Engineer: The target is the arginine repressor from an Acidobacteriota bacterium: MTPDQKILSVISGQDVTSQSQLKSLLAERGLHLNQSTLSRRLKALSVEKQQGAYRIVNQAGDSLPSATIISAPPNLVILRTPAGFAAALAYVVDQQISKDLIAGTVAGEDTVMIAIASPQMFQSAVREIKILLKLKD

The starting minibinder is: SKEVEILKEKIGNKTIIVEGDTEKIEVELEMLSDDFLQIRVGDKRFIVEVKNAKKIRLKLVESPKRKFLVIFTDNGEIFILEVQ

A model of the two together, with the target as the first chain:
């Protein structure tokens, strides 16, 4: 294990509430760091104390961009996206939604057009797209 | 263009090439723990939680002014990382 892997293992495995505690736990695992070195490694790992315990911050979330869904029955669903995101969102839709539900997508800069496989699949396709994109309503 | 597919247990610390429609990028992958994957593209750095995943797939998606690294895990997580 690298030093950084040991640090992440410790803070993920239990609540660590002080730098003194963290140093002691690392020393038990054979990693002896002075305070300044430990502080630099924590900063490099994006680890900060949050709500009394060390956590990794600034990690990329499971975050799809905000999108607005517009139904155009019987055969189109439109997504309005932040500028520049449409291609990425269309790729996600194409990879995650069954071809039994959608025939394909076209993306502009801020708009995805989603062709529904058949009118009979329209409501199921809308439901699955909303679930995928974590959209309410 | 093709996705790159990698078993999490084989990531370790390596550099891979990920292709989009017209460009390729180098992606540095490092497992910081069993649960956290660090991803570096040029000067940009991302940390993603891949807990309970066994496999990831990566794709570069290009738009005229923006590039995204799209990552799928086999347990259903999706990350869209703006790399340019």
């Amino acid at each position: 294990m690298t030093p950084d892997q040991k640090i992440l293992s410790v803070i993920s495995g239990q609540d660590v509430t002080s730098q003194s505690q963290l140093k002691s736990l690392l020393a038990e695992r054979g990693l002896h760091l002075n305070q300044s070195t430990l502080s630099r490694r924590l900063k490099a790992l994006s680890v900060e104390k949050q709500q009394g315990a060390y956590r990794i911050v600034n990690q990329a979330g499971d975050s799809l961009p905000s999108a607005t869904i517009i139904s155009a029955p019987p055969n189109l669903v439109i997504l309005r996206t932040p500028a520049g995101f449409a291609a990425a969102l269309a790729y996600v839709v194409d990879q995650q939604i069954s071809k039994d539900l959608i025939a394909g997508t076209v993306a502009g800069e801020d708009t995805v057009m989603i062709a529904i496989a058949s009118p009979q699949m329209f409501q199921s396709a809308v439901r699955e797209i909303k679930i995928l994109l974590k959209l309410k309503d | 263009s093709k996705e790159v597919e990698i078993l999490k247990e084989k990531i370790g610390n390596k550099t891979i090439i990920v292709e989009g429609d017209t460009e390729k990028i180098e992606v540095e992958l490092e497992m910081l723990s069993d649960d956290f994957l660090q991803i570096r593209v040029g000067d940009k750095r991302f940390i993603v939680e891949v807990k309970n995943a066994k496999k990831i797939r990566l794709k570069l998606v290009e738009s005229p002014k923006r590039k995204f690294l799209v990552i799928f895990t086999d347990n259903g997580e999706i990350f869209i990382l703006e790399v340019q």

Analyst: Every structure and change in binding here is a computed prediction, unconfirmed by measurement.

Engineer: Take I47R+R66V+V70L, all in binder strands. Ile47 rests on target Ile56 and pairs backbones with Ala60, Arg66 hydrogen-bonds to the backbone of target Ala83, and Val70 grazes target Ala88, Tyr91 and Val92. Is complex formation favoured?

Analyst: Disfavoured, by prediction. Leu70 settles against target Tyr91, but Arg47 gives up both contacts and Val66 cannot make the side-chain hydrogen bond. Those losses probably outweigh the gain.

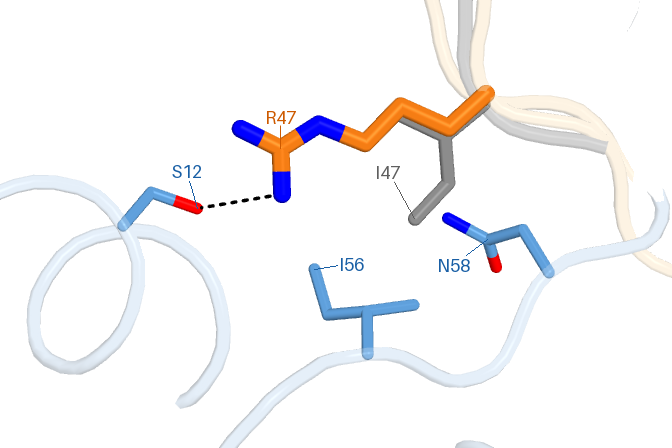
I47R near target Ser12, Ile56 and Asn58, with the old side chain gray, the new one orange and target residues blue. Dashes in these pictures mark polar contacts in a single prediction; the description keeps to bonds found in a majority of the models.

Engineer: Next is E3K+E49N+F72V+I80V. The binder's loop residue Glu3 hydrogen-bonds to target Tyr91, Phe72 covers that same helix, and Ile80 meets target Leu64 and Ala88. Would it bind weaker or stronger than the template, our best design so far?

Analyst: Weaker, the prediction says. Lys3 loses target Tyr91, and both valines only skim the surface, probably too short to fill the space.

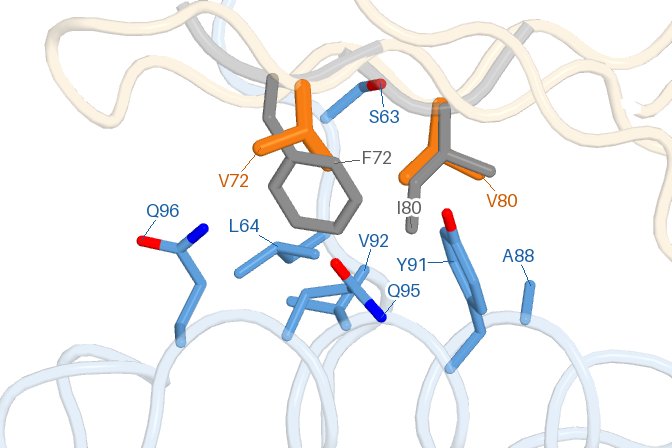
F72V and I80V beside target Leu64, Ala88, Tyr91 and Val92.

Engineer: In I47H+R57H+I78N, binder Ile47 touches target Ile56, Arg57 grazes target Gln95, and Ile78, on the last strand, lies against target Leu64, Val92 and Gln96. Is the binder stickier?

Analyst: No, it is predicted to be less sticky. Asn78 gains hydrogen bonds to target Asp62 and Gln96, but His47 loses the backbone pairing and His57 makes no lasting contact. Placing polar asparagine against hydrophobic residues may also cost something.

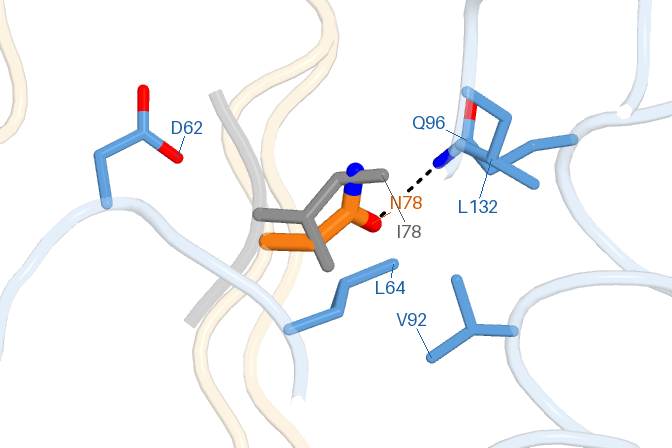
I78N among target Asp62, Leu64, Val92 and Gln96.

Engineer: What about V48I+F68L+F72L+E77K, in the binder's strands? Val48 grazes target Ala60, Phe68 and Phe72 lie along the target from Gly84 to Gln96, and Glu77 sits near target Asp62. Is binding enhanced?

Analyst: Yes, modelled binding is enhanced, and this becomes the template. Leu68 keeps target Phe85, Leu72 keeps Tyr91 and Gln95, and binder Arg57 now hydrogen-bonds to Gln95. Lys77 rests against target Asp62, plausibly relieving repulsion between like charges, though no substitution is tested alone.

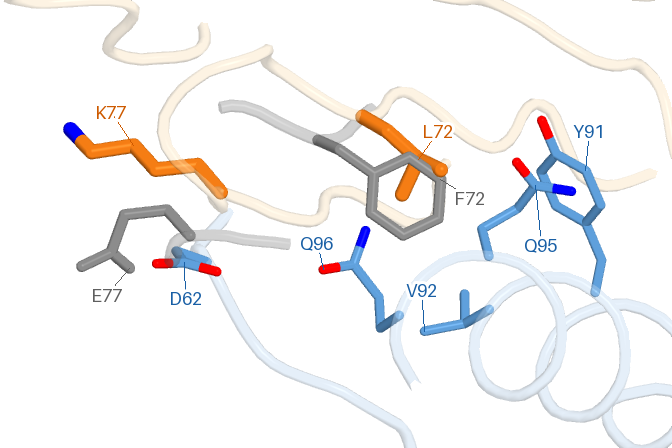
F72L and E77K with target Asp62, Tyr91 and Gln95.

Engineer: Now R45N+F46Y+E49Y+K65M. Binder Arg45 hydrogen-bonds to target Ala44 and Ser46, Phe46 and Glu49 hardly reach the target, and the loop residue Lys65 touches target Ala83 and Glu109. Does it bind more or less avidly?

Analyst: Apparently neither: predicted binding looks unchanged, so the template stays. Asn45 makes a backbone hydrogen bond with target Asn58, Met65 lies against target Ala83 and Gly84, and the tyrosines remain peripheral. The exchanges may simply balance.

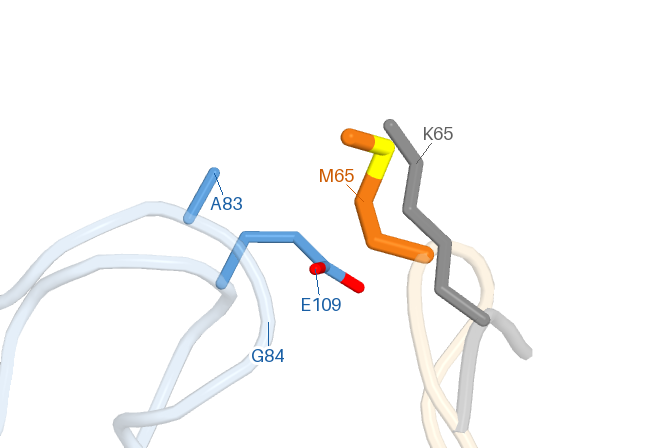
K65M beside target Ala83, Gly84 and Glu109.

Engineer: E3D+L32M+L68E changes the binder residues touching target Tyr91, Leu8 and Phe85, respectively. Pick the word: stronger or weaker?

Analyst: Much weaker, as computed. Met32 finds target Leu45, but the shorter Asp3 misses Tyr91 and Glu68 only brushes Phe85. A carboxylate is probably a poor partner for that nonpolar ring.

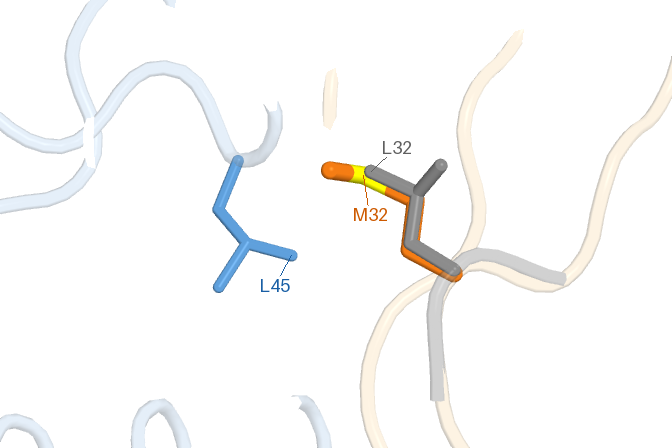
L32M next to target Leu45.

Engineer: Consider S33D+R57Y+R66I+F79N. In the binder, Ser33 touches target Gln5, Arg57 and Arg66 hydrogen-bond to target Gln95 and Ala83, and Phe79 covers the target loop at Gly61 and Asp62. Is the complex favoured?

Analyst: The prediction disfavours it. Ile66 still touches target Gly84 and Phe85, but both arginines' hydrogen bonds vanish, and Asn79 scarcely meets the loop. Loosening several sites at once probably explains it.

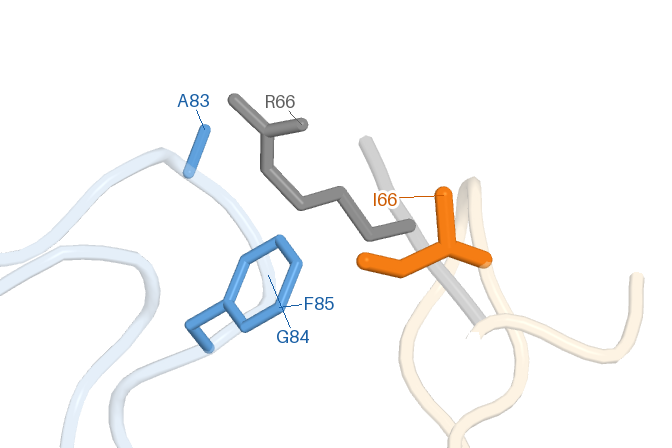
R66I with target Ala83, Gly84 and Phe85.

Engineer: E49N+R66G+L68F+I80V alters the binder's peripheral Glu49, along with Arg66, Leu68 and Ile80, which all touch target Phe85. Would it bind weaker or stronger than the template?

Analyst: Most likely weaker, in the model. The restored Phe68 meets target Gly84 and Phe85, but Gly66 has no side chain to offer and Val80 makes only glancing contact. Target Phe85 seems to be left poorly covered.

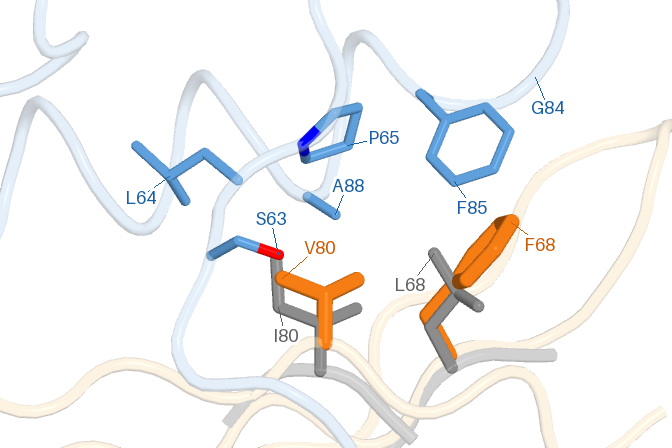
I80V and L68F around target Pro65, Gly84, Phe85 and Ala88.

Engineer: In S63M+L72A+K77S+L81Q, binder Ser63 and Leu81 graze target Gly84 and Ala60, Leu72 meets target Tyr91 and Gln95, and Lys77 meets target Asp62. Stickier?

Analyst: No, it is expected to be far less sticky. The binder cannot be placed reliably, so contacts offer no explanation. Trimming Leu72 and removing the charge of Lys77 are only suspects.

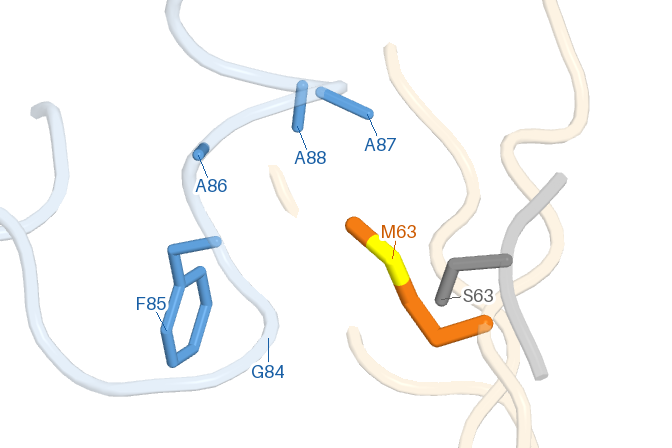
S63M near the target stretch from Gly84 to Ala88.

Engineer: Try S33D+I47V+R66E+I78L. Binder Ser33 touches target Gln5, Ile47 pairs backbones with target Asn58 and Ala60, Arg66 bonds to target Ala83, and Ile78 lines target Asp62 to Leu64. Is binding enhanced?

Analyst: No, predicted binding is greatly diminished. Val47 preserves its pairing and Asp33 adds target Leu8. However, Glu66 loses target Ala83 and Phe85, while Leu78 loses target Ser63 and Gln96. Glutamate cannot donate a hydrogen bond as arginine does, which probably contributes.

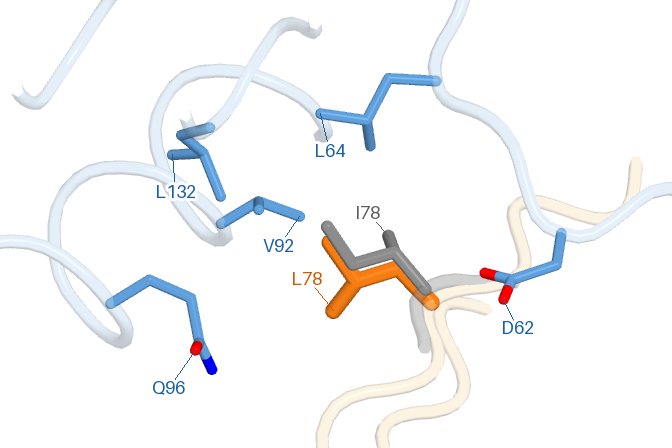
I78L among target Asp62, Leu64, Val92 and Gln96.

Engineer: Next, Q38R+I47V+R57K, on three binder strands. Gln38 has no lasting contact, Ile47 rests on target Ile56, and Arg57 bonds to target Gln95. More or less avid?

Analyst: More avid, by prediction, making this the template. Arg38 reaches out to hydrogen-bond with target Ser46 and the backbone of Ala44, while Val47 and Lys57 preserve their predecessors' contacts. Those new bonds are the likeliest cause, although Arg38 is not isolated.

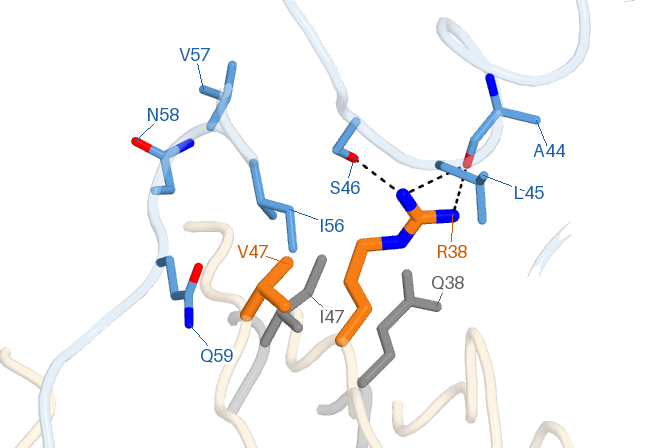
I47V and Q38R with target Ala44, Ser46, Ile56 and Asn58.

Engineer: For V47M+K65Q+R66K, binder Val47 meets target Ile56, Asn58 and Ala60, while Lys65 and Arg66 both contact target Ala83. Stronger or weaker?

Analyst: Weaker, as modelled. Met47 shifts to target Gln59, losing Ile56 and the Asn58 pairing, perhaps because branched side chains suit this strand better. Gln65 makes only light contact. Lys66 keeps the charge but loses the hydrogen bond, suggesting arginine's shape matters.

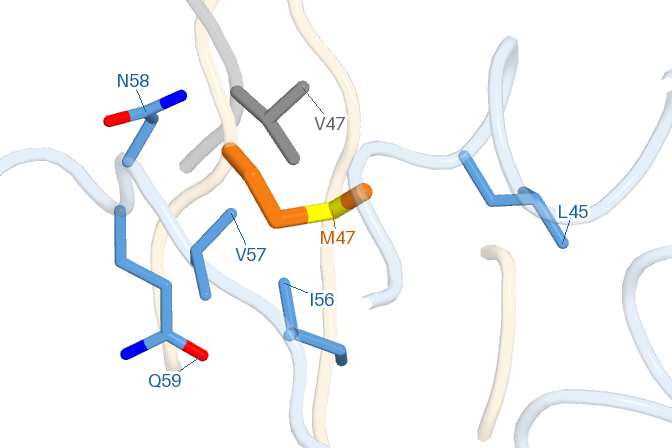
V47M beside target Ile56, Asn58 and Gln59.

Engineer: In L32M+F46P+K59S, binder Leu32 and Phe46 only skim the target, around Leu8 and Asn58 respectively, and Lys59 lies against target Tyr91. Is the complex favoured?

Analyst: Strongly disfavoured, in the prediction. Pro46 gains target Gln59 and Ala60, and Ser59 hydrogen-bonds to target Tyr91, though binder Glu3 loses it. The contacts hardly explain so large a drop. Proline lacks a backbone NH and may distort the binder's strand.

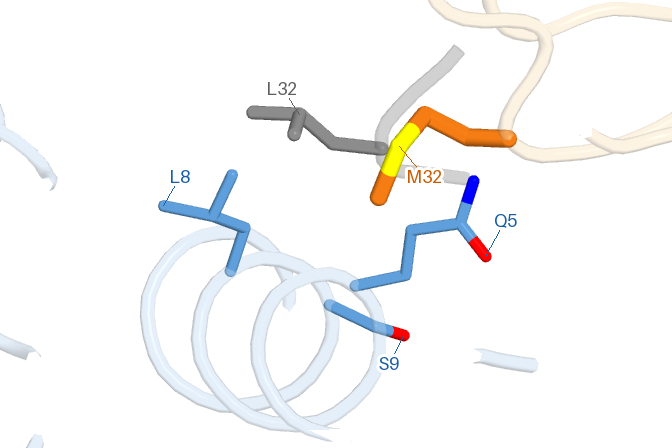
L32M near target Gln5, Leu8 and Ser9.

Engineer: S33D+K57Q+L68A replaces the binder residues contacting target Gln5, Gln95 and Phe85, in that order. Would it bind weaker or stronger than the template?

Analyst: Far weaker is the expectation. Asp33 retains target Gln5, and Gln57 hydrogen-bonds to target Tyr91 and Gln95. Ala68 loses Phe85, however, and binder Glu3 lets go of Tyr91. The missing hydrophobic bulk is a plausible cause, though every Asp33 variant has also fared poorly.

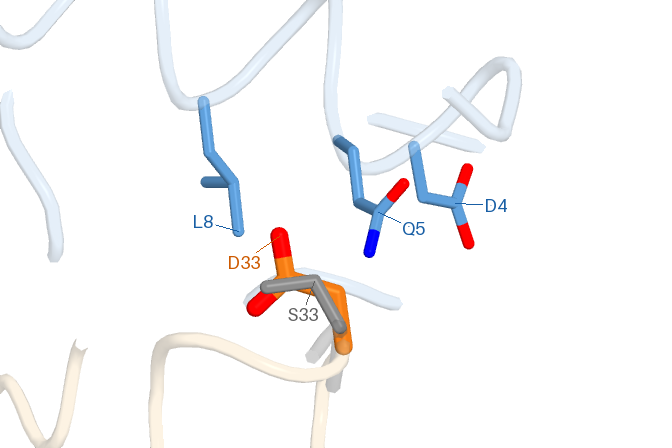
S33D with target Asp4, Gln5 and Leu8.

Engineer: Then F36M+R38W+F46M. Binder Phe36 spans target Leu8, Ser12 and Ile56, Arg38 bonds to target Ala44 and Ser46, and Phe46 grazes target Asn58. Is this stickier?

Analyst: No, less sticky by prediction. The methionines touch target Gln59 and Ala60, but Met36 abandons the patch the ring covered, and Trp38 loses the hydrogen bonds. Hydrophobic bulk seems no replacement for arginine's polar tip.

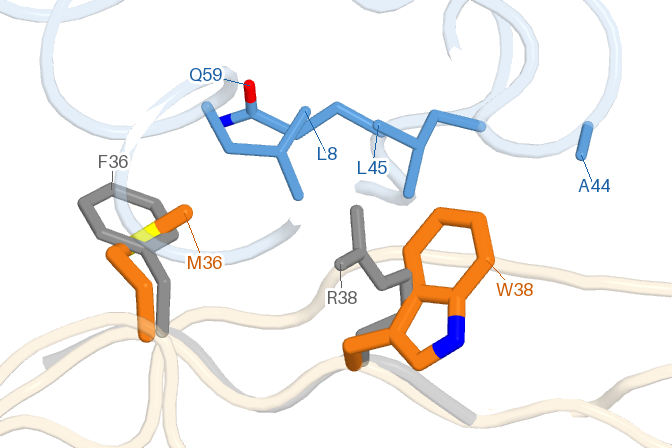
F36M and R38W near target Leu8, Ala44, Leu45 and Gln59.

Engineer: With E3R+R45Y+L81F, binder Glu3 starts out bonded to target Tyr91, while Arg45 and Leu81 just brush target Asn58 and Ala60. Is binding enhanced?

Analyst: No, computed binding is diminished. Tyr45 leans on target Asn58, but Arg3 and Phe81 hold no contact, and binder Lys77 and Ile78 slip from target Asp62. Losing glutamate's hydrogen bond to the tyrosine hydroxyl may again contribute.

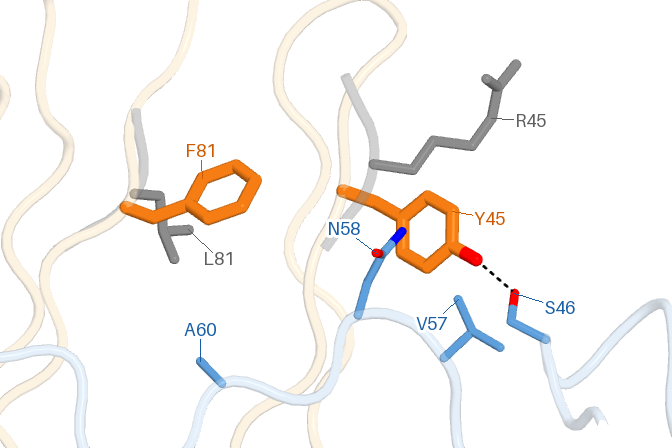
R45Y and L81F beside target Ser46, Asn58 and Ala60.

Engineer: In R38L+L68Q+F79T+I80M, binder Arg38 bonds to target Ala44 and Ser46, Leu68 and Ile80 flank target Phe85, and Phe79 covers target Gly61 and Asp62. More or less avid?

Analyst: Much less avid, the model suggests. Leu38 loses the bonds, Thr79 retreats from the loop, and Met80 trades target Phe85 for Ala88. Gln68 still touches Phe85, but a polar amide probably suits that ring poorly.

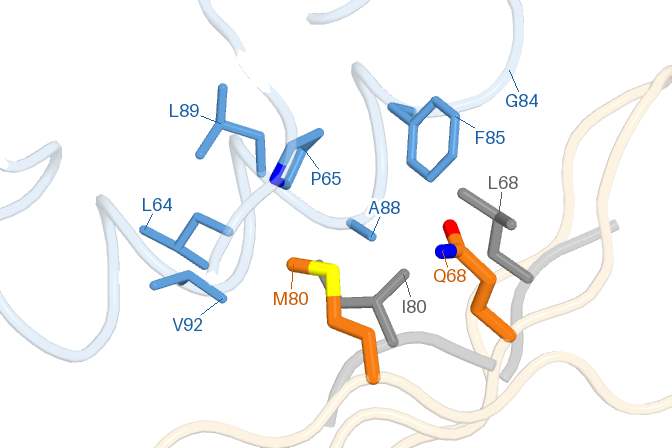
I80M and L68Q around target Pro65, Phe85 and Ala88.

Engineer: Take E3K+L32F+R45K. Binder Glu3 holds target Tyr91, Leu32 skims target Asp4, Leu8 and Leu45, and Arg45 skims target Asn58. Stronger or weaker?

Analyst: Predicted weaker. Lys3 and Phe32 keep no contact, and Lys45 stays marginal. Binder Arg38 gains a salt bridge to target Asp4, but that apparently cannot offset losing Tyr91 and binder Val47's backbone pairing.

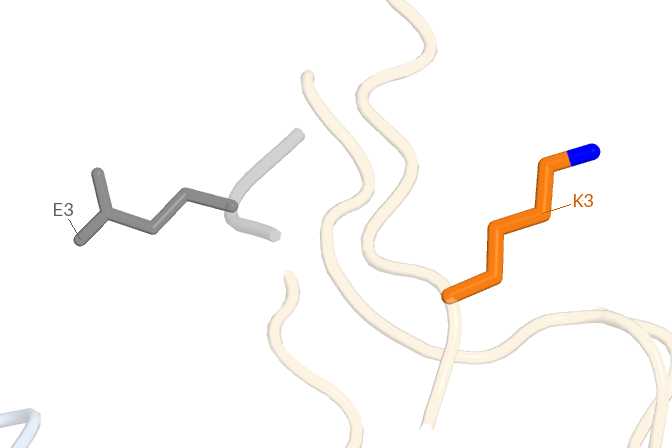
E3K, with no target residue close enough to be drawn.

Engineer: Which design comes out best?

Analyst: The template carrying Q38R+I47V+V48I+R57K+F68L+F72L+E77K. Its modelled interface is confident, and its predicted binding is far better than the starting design's: SKEVEILKEKIGNKTIIVEGDTEKIEVELEMLSDDFLRIRVGDKRFVIEVKNAKKIKLKLVESPKRKLLVILTDNGKIFILEVQ

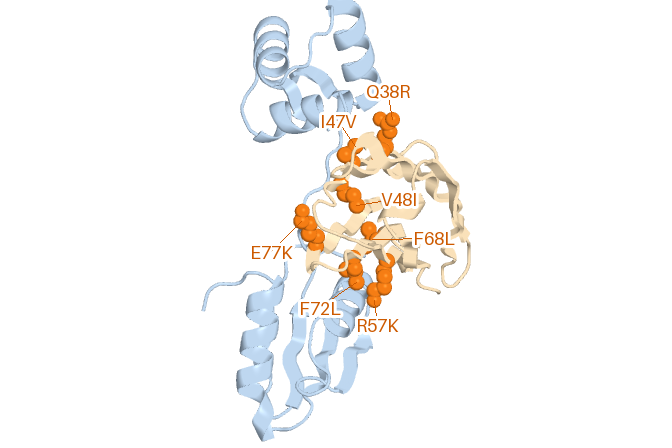
The final complex, with the target pale blue, the binder pale orange and the side chains changed from the start as orange spheres.

Engineer: What does this target want from a binder?

Analyst: The predictions favour hydrophobic cover along the target helix from Phe85 to Gln95, supplied by binder Val61, Leu68, Val70, Leu72, Ile78 and Ile80. They also favour binder Phe36 over target Leu8 and Ile56, a branched residue at binder position 47 pairing backbones with target Asn58 and Ala60, and binder Phe79 against the following loop.

The favoured polar partners are binder Glu3 for target Tyr91, Arg66 for the Ala83 backbone, Arg38 for Ala44 and Ser46, lysine or arginine at 57 for Gln95, and Lys77 beside Asp62.

Since substitutions always came in groups, individual roles remain inferences. Still, the predictions argue against replacing binder Glu3 or Arg66, shrinking Leu72 or Ile80, making position 68 small or polar, or putting proline in the strand at 46.